A tyrosine within reach of both antibody chains marks this site on the stress-response A/B barrel domain-containing protein from Helotiales. Around it lies a mostly helical surface of hydrophobic and charged side chains. Nothing here has been tested in an assay: the structures and all effects on binding are a model's predictions.

Target: MTTEITRVTMIKIPEQYLDIALKGFETFTKNQKKDGEPYILSMAAGLAQGHVKEQGYTFVTKSVFKSKDDMEYYEKKCEGHLEYKKFLKENASVEGLMTCYFTSGVSWEIS

Starting Fv: VH: QVQLVQSGAEVKKPGASVKVSCKAFGYNFIFSIIHWVRQAPGQGLEWVGWIYGGDGLHNYAQKFQGRVTMTRDTSISTAYMELSRLRSDDTAVYYCARPWGERRKLAIWGQGTMVTVSS VL: DIQMTQSPSSVSASVGDRVTIACRASESIKSFLNWYQQRPGKAPQLLIYAASKLASGVPSRFSGSGSGTDFTLTINSLQPEDFATYYCQQVHTMRWTFGGGTKLEIK

A model of the two together, with the target as the first chain:
């Protein structure tokens, strides 16, 4: 039984750069590969709202992995991810971030 | 080595169009933005616009809306700027440039392309 | 769009002098201000970014200061290679604008 890992990152990006941060993430979704194949089970990014925005976190990404090994590959070796981080440094202003992950414990979907 | 290499000088008549190319080397083109900046003889720098290598999203300076078109060809890592309905005050050196490192600093510049518009 | 006003438009100075160049934005750009040096016949070169941070390889005689709307480039102890034109640029928005430039000439 493979235990999925959900990784969430909240990023402080000034409002004027959020559109290009989204576009860079879209490029990343098309260029995430491990051994030549896509490996991330799902990816999402959006503009943060609510309480975390009051703390300056304006941008949120979510990625789901089938294993911790794949999440560690994402963090350390995935060229698409490394290029996206470089893109944000060059074209946006990353003032801070916070990252967490969790193992799927409870899930529910409307049918 | 990261660099931007532009097409050669152009001479055009008023009313014509010009298309300047900017070929990128040494980095992943689809994860970059290319900016275009021009400089008329003896004048200052003027931002024309930018294009995103990934999907071709672009933004143009108000002065050039309706006359400039920016495109790219990802298969050859090349950005293009086309300026239509040329007039004599479009005579300038046209530069492509890109951010490098951090904080949106234009650290990599092409060599410039002289475009001359004369009757 | 944000207007950038540079002053003076030109300045004459001697080797060893201290020169100050001003740049004013039409609205706050926080610290999103870059300075470029352009020698005749060459593409502009980045000098200062984020209002006050020196680009790689730039001598310490160059310094930048300011935030909000008022910014200053200072060159201490001018050298022969510093005679060039200097431009400020705002990068607060994705619709960038440059100042009109300041030509630094040898006296």
């Amino acid at each position: 039984m493979t235990t999925e890992i959900t990784r969430v990152t909240m990023i402080k990006i000034p409002e004027q750069y959020l559109d290009i941060a989204l576009k860079g993430f879209e490029t990343f979704t098309k260029n995430q590969k491990k051994d030549g194949e896509p490996y991330i089970l799902s990816m999402a990014a959006g503009l943060a709202q609510g309480h975390v925005k009051e703390q300056g976190y304006t941008f949120v990404t979510k990625s789901v992995f089938k294993s911790k090994d794949d999440m560690e590959y994402y963090e350390k070796k995935c060229e698409g991810h490394l290029e996206y981080k470089k893109f944000l440094k060059e074209n946006a202003s990353v003032e801070g971030l916070m990252t967490c992950y969790f193992t799927s414990g409870v899930s529910w979907e409307i049918s | 080595q990261v660099q931007l290499v532009q097409s050669g000088a152009e001479v055009k008549k008023p009313g014509a169009s010009v298309k300047v190319s900017c070929k990128a080397f040494g980095y992943n083109f689809i994860f970059s933005i290319i900016h275009w900046v021009r400089q008329a003889p003896g004048q200052g720098l003027e931002w024309v616009g930018w294009i995103y290598g990934g999907d071709g999203l672009h933004n143009y300076a108000q002065k050039f809306q309706g006359r400039v078109t920016m495109t790219r060809d990802t298969s050859i890592s090349t950005a293009y700027m086309e300026l239509s309905r040329l007039r004599s005050d479009d005579t300038a050196v046209y530069y492509c440039a890109r951010p490098w490192g951090e904080r949106r600093k234009l650290a990599i510049w092409g060599q410039g392309t002289m475009v001359t518009v004369s009757s | 769009d944000i207007q950038m006003t540079q002053s003076p438009s030109s300045v004459s100075a001697s080797v060893g002098d201290r020169v100050t160049i001003a740049c004013r934005a039409s609205e706050s750009i926080k610290s999103f201000l870059n300075w470029y040096q352009q020698r005749p016949g060459k593409a502009p070169q980045l000098l200062i970014y984020a209002a006050s941070k020196l680009a790689s390889g730039v001598p310490s005689r160059f310094s930048g200061s300011g935030s909000g709307t008022d910014f200053t480039l200072t060159i201490n102890s001018l050298q022969p290679e510093d005679f060039a034109t200097y431009y400020c640029q705002q990068v607060h928005t994705m619709r960038w604008t440059f100042g009109g430039g300041t030509k630094l000439e040898i006296k």

Numbering is sequential along each chain. Binder residues carry a VH or VL label, and unlabelled ones, including that tyrosine, Y17, belong to the target. Each candidate is made from the incumbent, the best design so far, and compared with it.

## Candidate 1

With VH Y52Q/R103T and VL V91K, predicted affinity decreases sharply. In the incumbent, VH Y52 rests against I20, K23 and F87 and hydrogen-bonds to T27, while the backbones of VH R103 and VL V91 bond to K89 and Y17, respectively. The candidate cannot be placed reliably, so loss of the aromatic ring is only one possible cause.

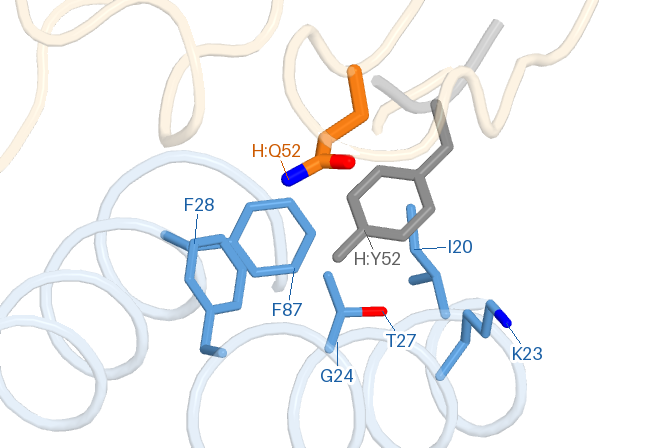
VH Y52Q near I20, K23, T27 and F87, with the old side chain gray, the new one orange and target residues blue. In every panel, a dashed line is a polar contact in that particular model; only those that persist from model to model count as bonds in the text.

## Candidate 2

VH N28S/F31M/P99E comes out far behind in the prediction. VH F31 normally nestles among T27, F28, N31, E83 and Y84, with VH N28 against E83 and VH P99 against E90. The new binding geometry is uncertain, but methionine may fill the ring's space poorly, and glutamate may repel E90.

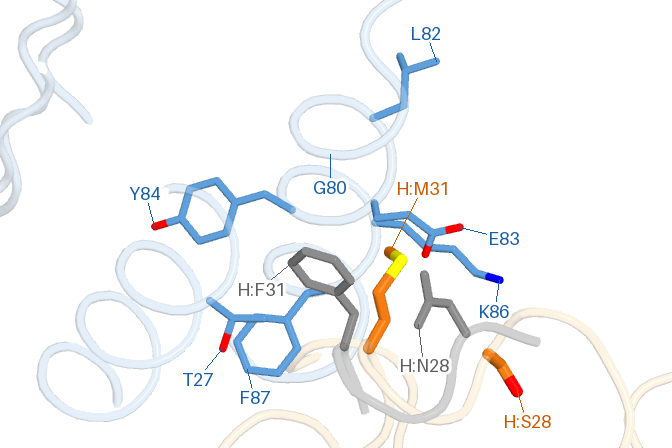
VH F31M/N28S laid onto the incumbent's pose, near T27, E83 and Y84.

## Candidate 3

VH R103L/R104P increases predicted affinity and becomes the incumbent. Leucine at VH 103 keeps the backbone bond to K89. Proline at VH 104 gives up arginine's hydrogen bonds to Y17, E90 and A92, retaining only contact with N91. The contacts do not explain the gain, though proline may stiffen CDR-H3 in a useful shape.

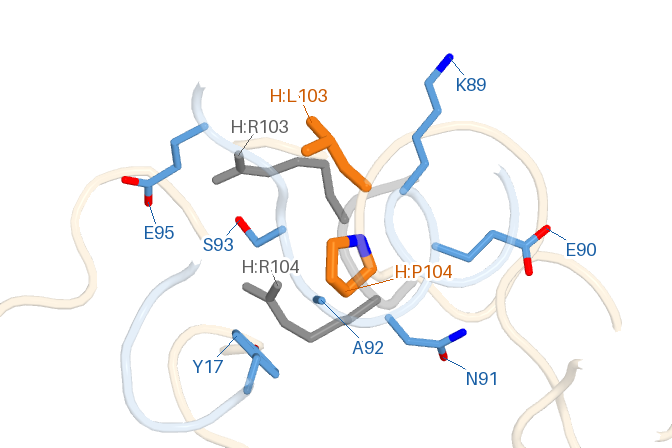
VH R104P/R103L beside Y17, K89, E90 and N91.

## Candidate 4

VH I30Q/Y52F is expected to hurt binding. The glutamine stays against T27 and adds a hydrogen bond to N31. Phenylalanine preserves the ring contacts of VH 52 and also meets G24, but has no hydroxyl to bond with T27. Either mutation could be responsible.

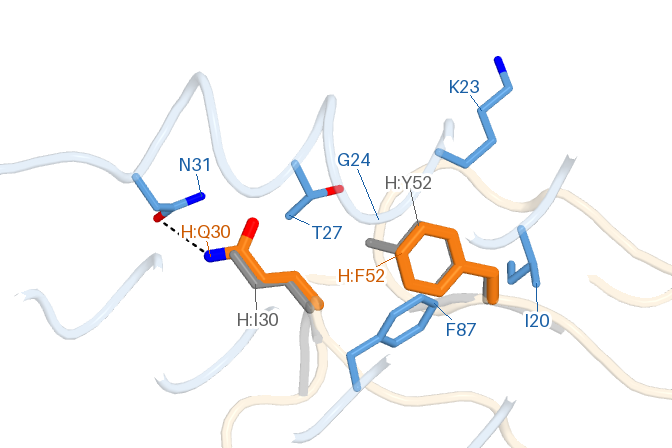
VH Y52F/I30Q with K23, G24, T27, N31 and F87.

## Candidate 5

For VH F31Y/E102W/P104Y, the decrease in predicted affinity is large. No dependable pose emerges. All three side chains grow: VH 31 in its niche by F28 and Y84, VH 102 where it grazes K89, and VH 104 against N91. Crowding is plausible but cannot be assigned to one position.

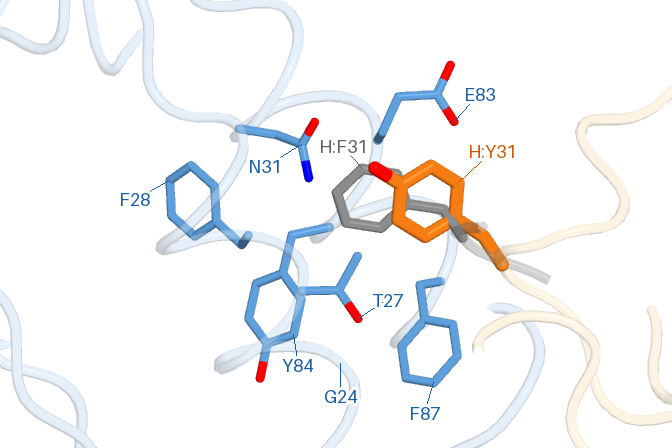
VH F31Y among T27, F28, N31, E83 and Y84.

## Candidate 6

VH L57S comes out ahead in the prediction and is carried forward. This CDR-H2 position touches K23 before and after, so the contacts offer no clear reason. A small polar side chain may suit the surroundings of a charged lysine better than a hydrophobic one.

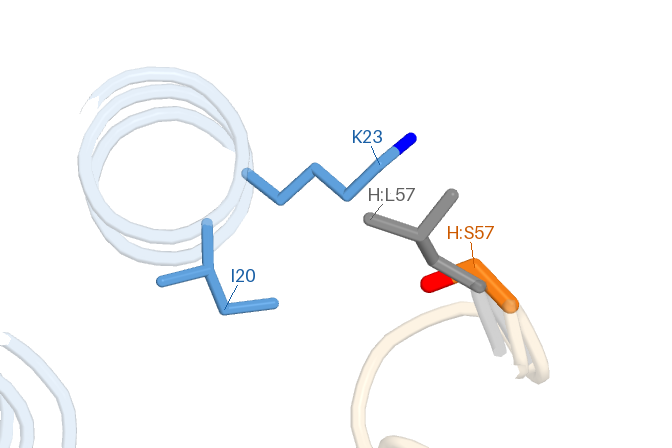
VH L57S next to I20 and K23.

## Candidate 7

VH I30L with VL F32Y/H92Y leaves predicted affinity about level, and the incumbent stays. VL Y32 adds hydrogen bonds to S93 and E95, VL Y92 keeps the backbone bond to Q16, and VH L30 only brushes T27 and N31. The new bonds may merely replace bonds to water, or be offset by looser packing on T27.

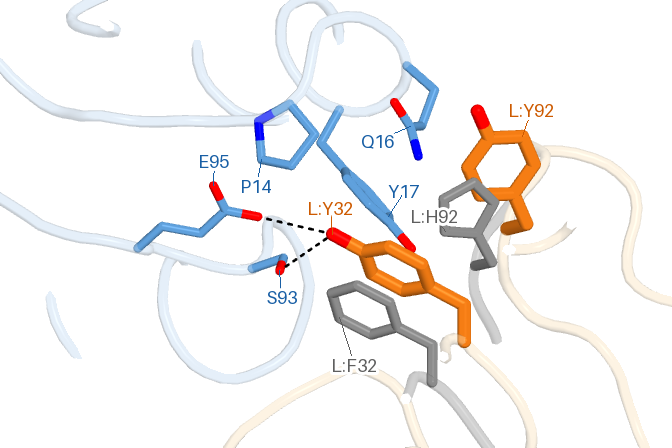
VL F32Y/H92Y near Q16, Y17, S93 and E95.

## Candidate 8

VH W100S makes no appreciable difference to the prediction and is not kept. Tryptophan lies against K86, whereas serine just grazes E90. That so large a ring can go suggests its contact is worth little.

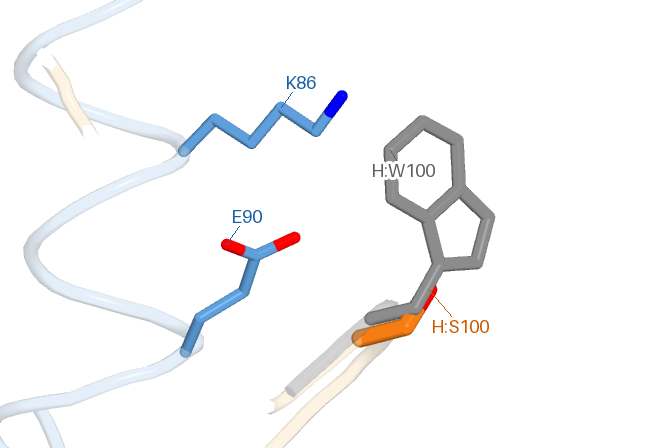
VH W100S with K86 and E90.

## Candidate 9

Under VH Y52F/P99L, predicted affinity decreases. VH 52 again loses its bond to T27, and leucine meets E90 more loosely than proline does. Elsewhere, salt bridges form to K89 and E95, while VL contacts with Q16, Y17 and S93 are lost or rearranged. The Fv may be settling into a less favorable position.

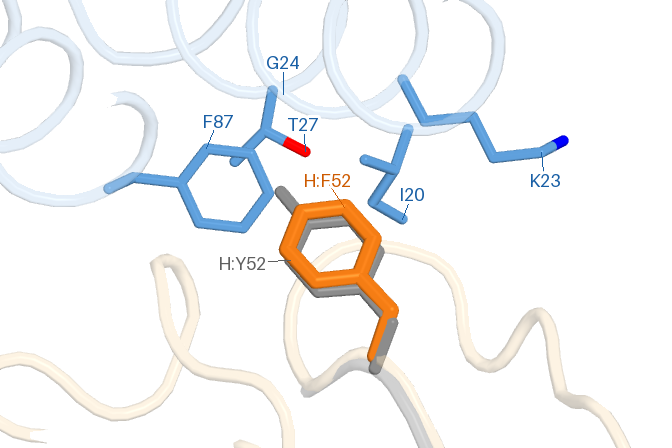
VH Y52F beside I20, K23, G24, T27 and F87.

## Candidate 10

VH P99M alone comes out behind in the prediction. Methionine keeps the E90 contact and reaches N91 too, so lost packing is not the evident cause. Proline's constrained backbone probably helps shape the base of CDR-H3, which would also fit the result with leucine.

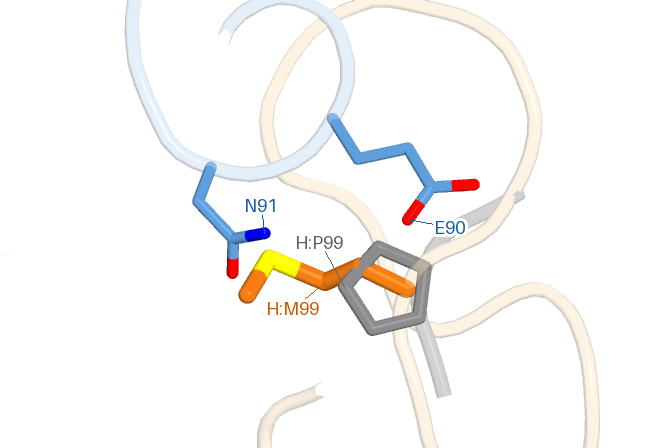
VH P99M against E90 and N91.

## Candidate 11

VH H58T/L103R with VL M94T is expected to help binding, and all three mutations enter the incumbent. The restored arginine keeps the K89 backbone bond and adds a hydrogen bond to S93 and a salt bridge to E95. It makes neither in the starting design, so the neighboring VH P104, now against Y17, N91 and S93, may help orient it.

VH 58 has no stable target contact either way, and VL 94 trades packing on Y17 for a light touch on Q16. The arginine's charge pairing is an attractive explanation, but its share is not isolated.

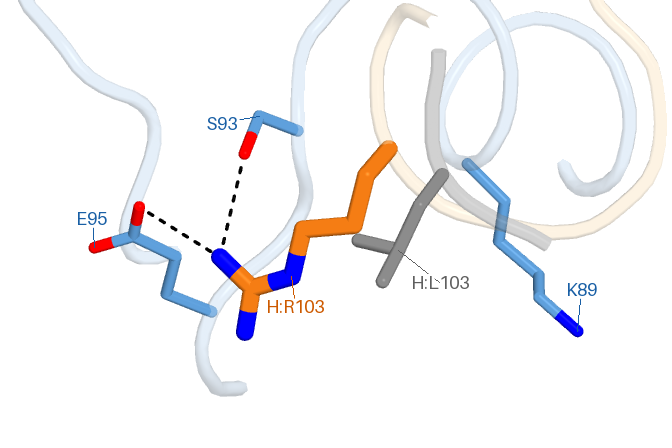
VH L103R with K89, S93 and E95.

## Candidate 12

VH Y52N/P104Y decreases predicted affinity steeply. Asparagine scarcely reaches K23 and F87 and loses the T27 bond. Tyrosine at VH 104 finds no lasting contact in place of proline's, and the salt bridge from VH R103 to E95 disappears. Two separate patches thus appear to loosen at once.

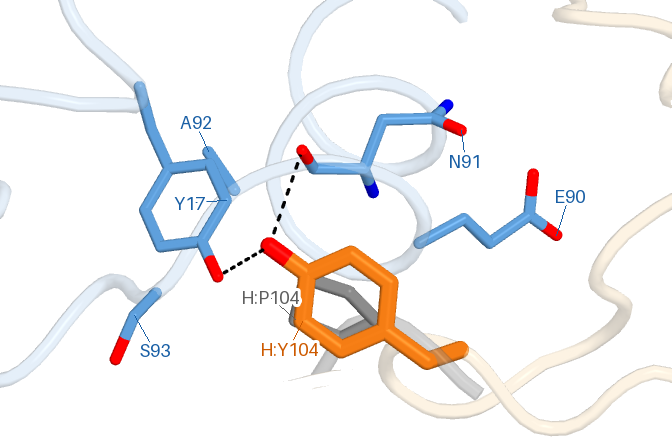
VH P104Y near Y17, N91 and S93.

## Candidate 13

VH I30L/Y52F/W100Q roughly ties with the incumbent in the prediction and is set aside. The hydrogen bond to T27 and the packing on K86 are lost, but the VH 52 ring stays on K23 and F87. Meanwhile VH F31 gains contact with F87, and the VH G101 backbone bonds to E90. The hydroxyl at VH 52 therefore seems dispensable in some combinations, perhaps through such compensation.

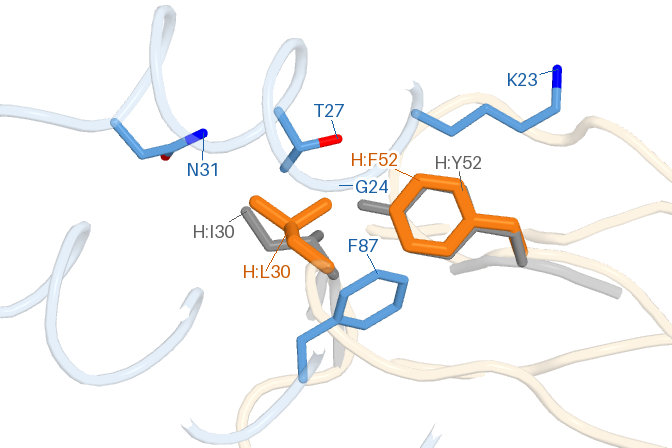
VH Y52F/I30L beside K23, T27, N31 and F87.

## Candidate 14

With VH W100G, predicted affinity is essentially unchanged, and the incumbent stands. Removing the side chain gives up K86 and leaves a marginal contact with E90. As with serine, the position appears to contribute little.

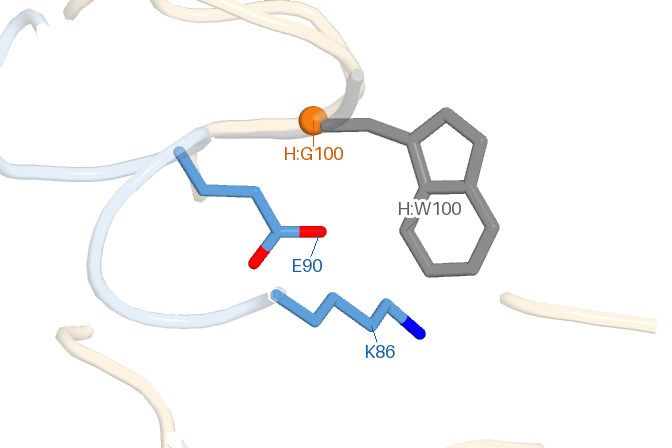
VH W100G near K86 and E90.

## Candidate 15

VH S57E/P99Y/R103N is expected to hurt binding badly. Glutamate gains a salt bridge to K23, and tyrosine touches E90 and N91, as methionine does in candidate 10. Asparagine keeps the K89 backbone bond but loses S93 and E95. Giving up both the proline and the arginine's reach probably outweighs any benefit from the new charge pair.

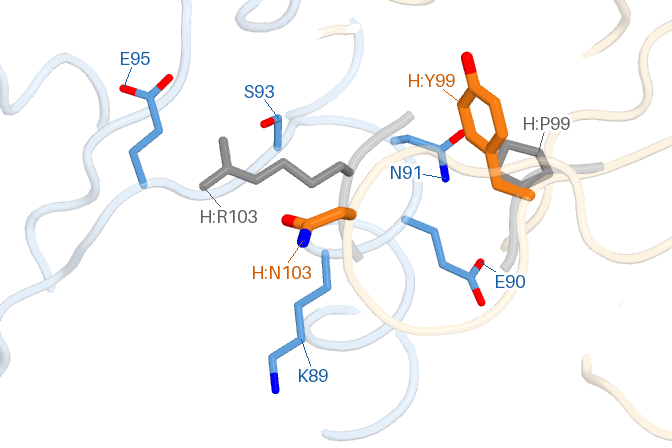
VH R103N/P99Y with K89, E90, N91, S93 and E95.

## Candidate 16

VH P104A with VL V91T falls far behind in the prediction. Alanine loses proline's packing on Y17, N91 and S93 and only skims K89 and E90, while the VH R103 salt bridge breaks. VL T91 retains the backbone bond to Y17, which makes the proline's removal the likelier cause, though the two mutations are not tested separately.

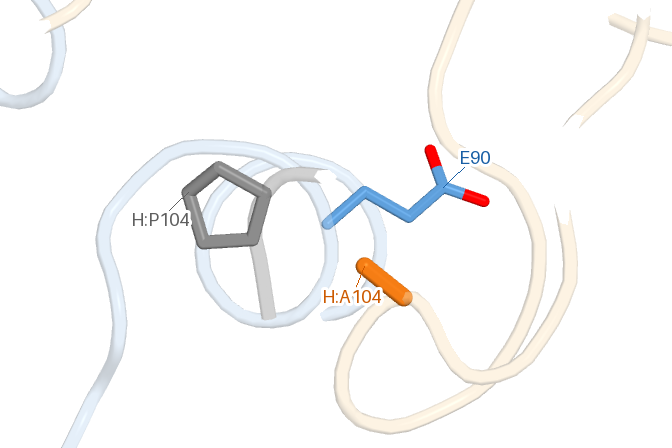
VH P104A near E90, with the old binder laid onto the new pose.

## Candidate 17

VH F31N/Y52Q/P104F brings a large decrease in predicted affinity. The complex is too uncertain to give new contacts. Polar amides replace the rings that cover the helical face around T27, and a bulky ring replaces the proline by N91. Any of these could undermine the fit.

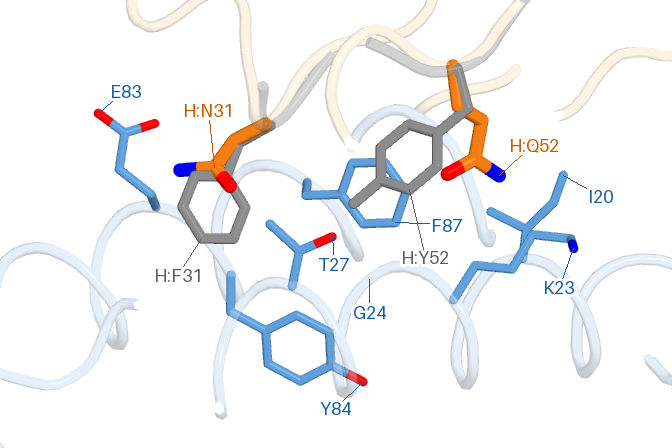
VH F31N/Y52Q laid onto the incumbent's pose, near K23, T27, Y84 and F87.

## What this target wants

Candidate 11 is the best design overall and comes out far ahead of the start in the prediction, with a confidently modelled interface. It carries VH L57S/H58T/R104P and VL M94T, with VH 103 back at arginine.

Final Fv: VH: QVQLVQSGAEVKKPGASVKVSCKAFGYNFIFSIIHWVRQAPGQGLEWVGWIYGGDGSTNYAQKFQGRVTMTRDTSISTAYMELSRLRSDDTAVYYCARPWGERPKLAIWGQGTMVTVSS VL: DIQMTQSPSSVSASVGDRVTIACRASESIKSFLNWYQQRPGKAPQLLIYAASKLASGVPSRFSGSGSGTDFTLTINSLQPEDFATYYCQQVHTTRWTFGGGTKLEIK

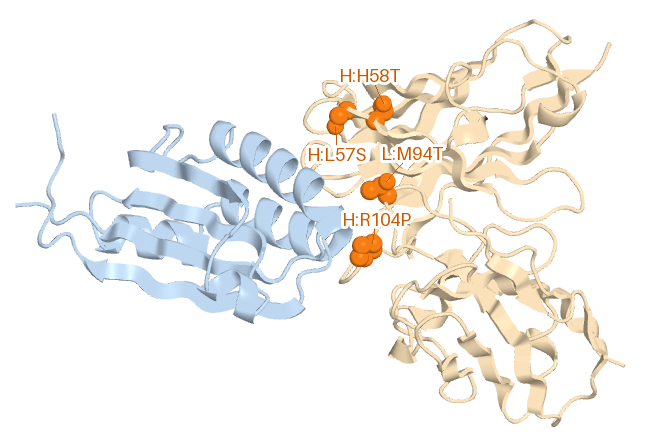
The final complex, with the target pale blue, the binder pale orange and side chains that differ from the start as orange spheres.

The predictions favor aromatic rings on the helical face: phenylalanine at VH 31 against F28 and Y84, and tyrosine at VH 52 against K23 and F87. The ring at VH 52 appears to matter more than its bond to T27, although all evidence for both positions comes from combined mutations.

In CDR-H3, they favor prolines at VH 99 and VH 104, with arginine at VH 103 reaching S93 and E95. Serine is preferred to leucine at VH 57, while VH 100 tolerates much smaller residues than tryptophan. VL holds Q16 and Y17 through backbone bonds. The packing of VH I33 and VH W50 on I20, and the salt bridges from VH D55 to K23 and VH R98 to E90, are never mutated, so their weight is unknown.

The predictions argue against polar amides in place of the two rings and against replacing either proline. They also caution against trading that fit for extra hydrogen bonds or salt bridges, which repeatedly appear without any increase in predicted affinity.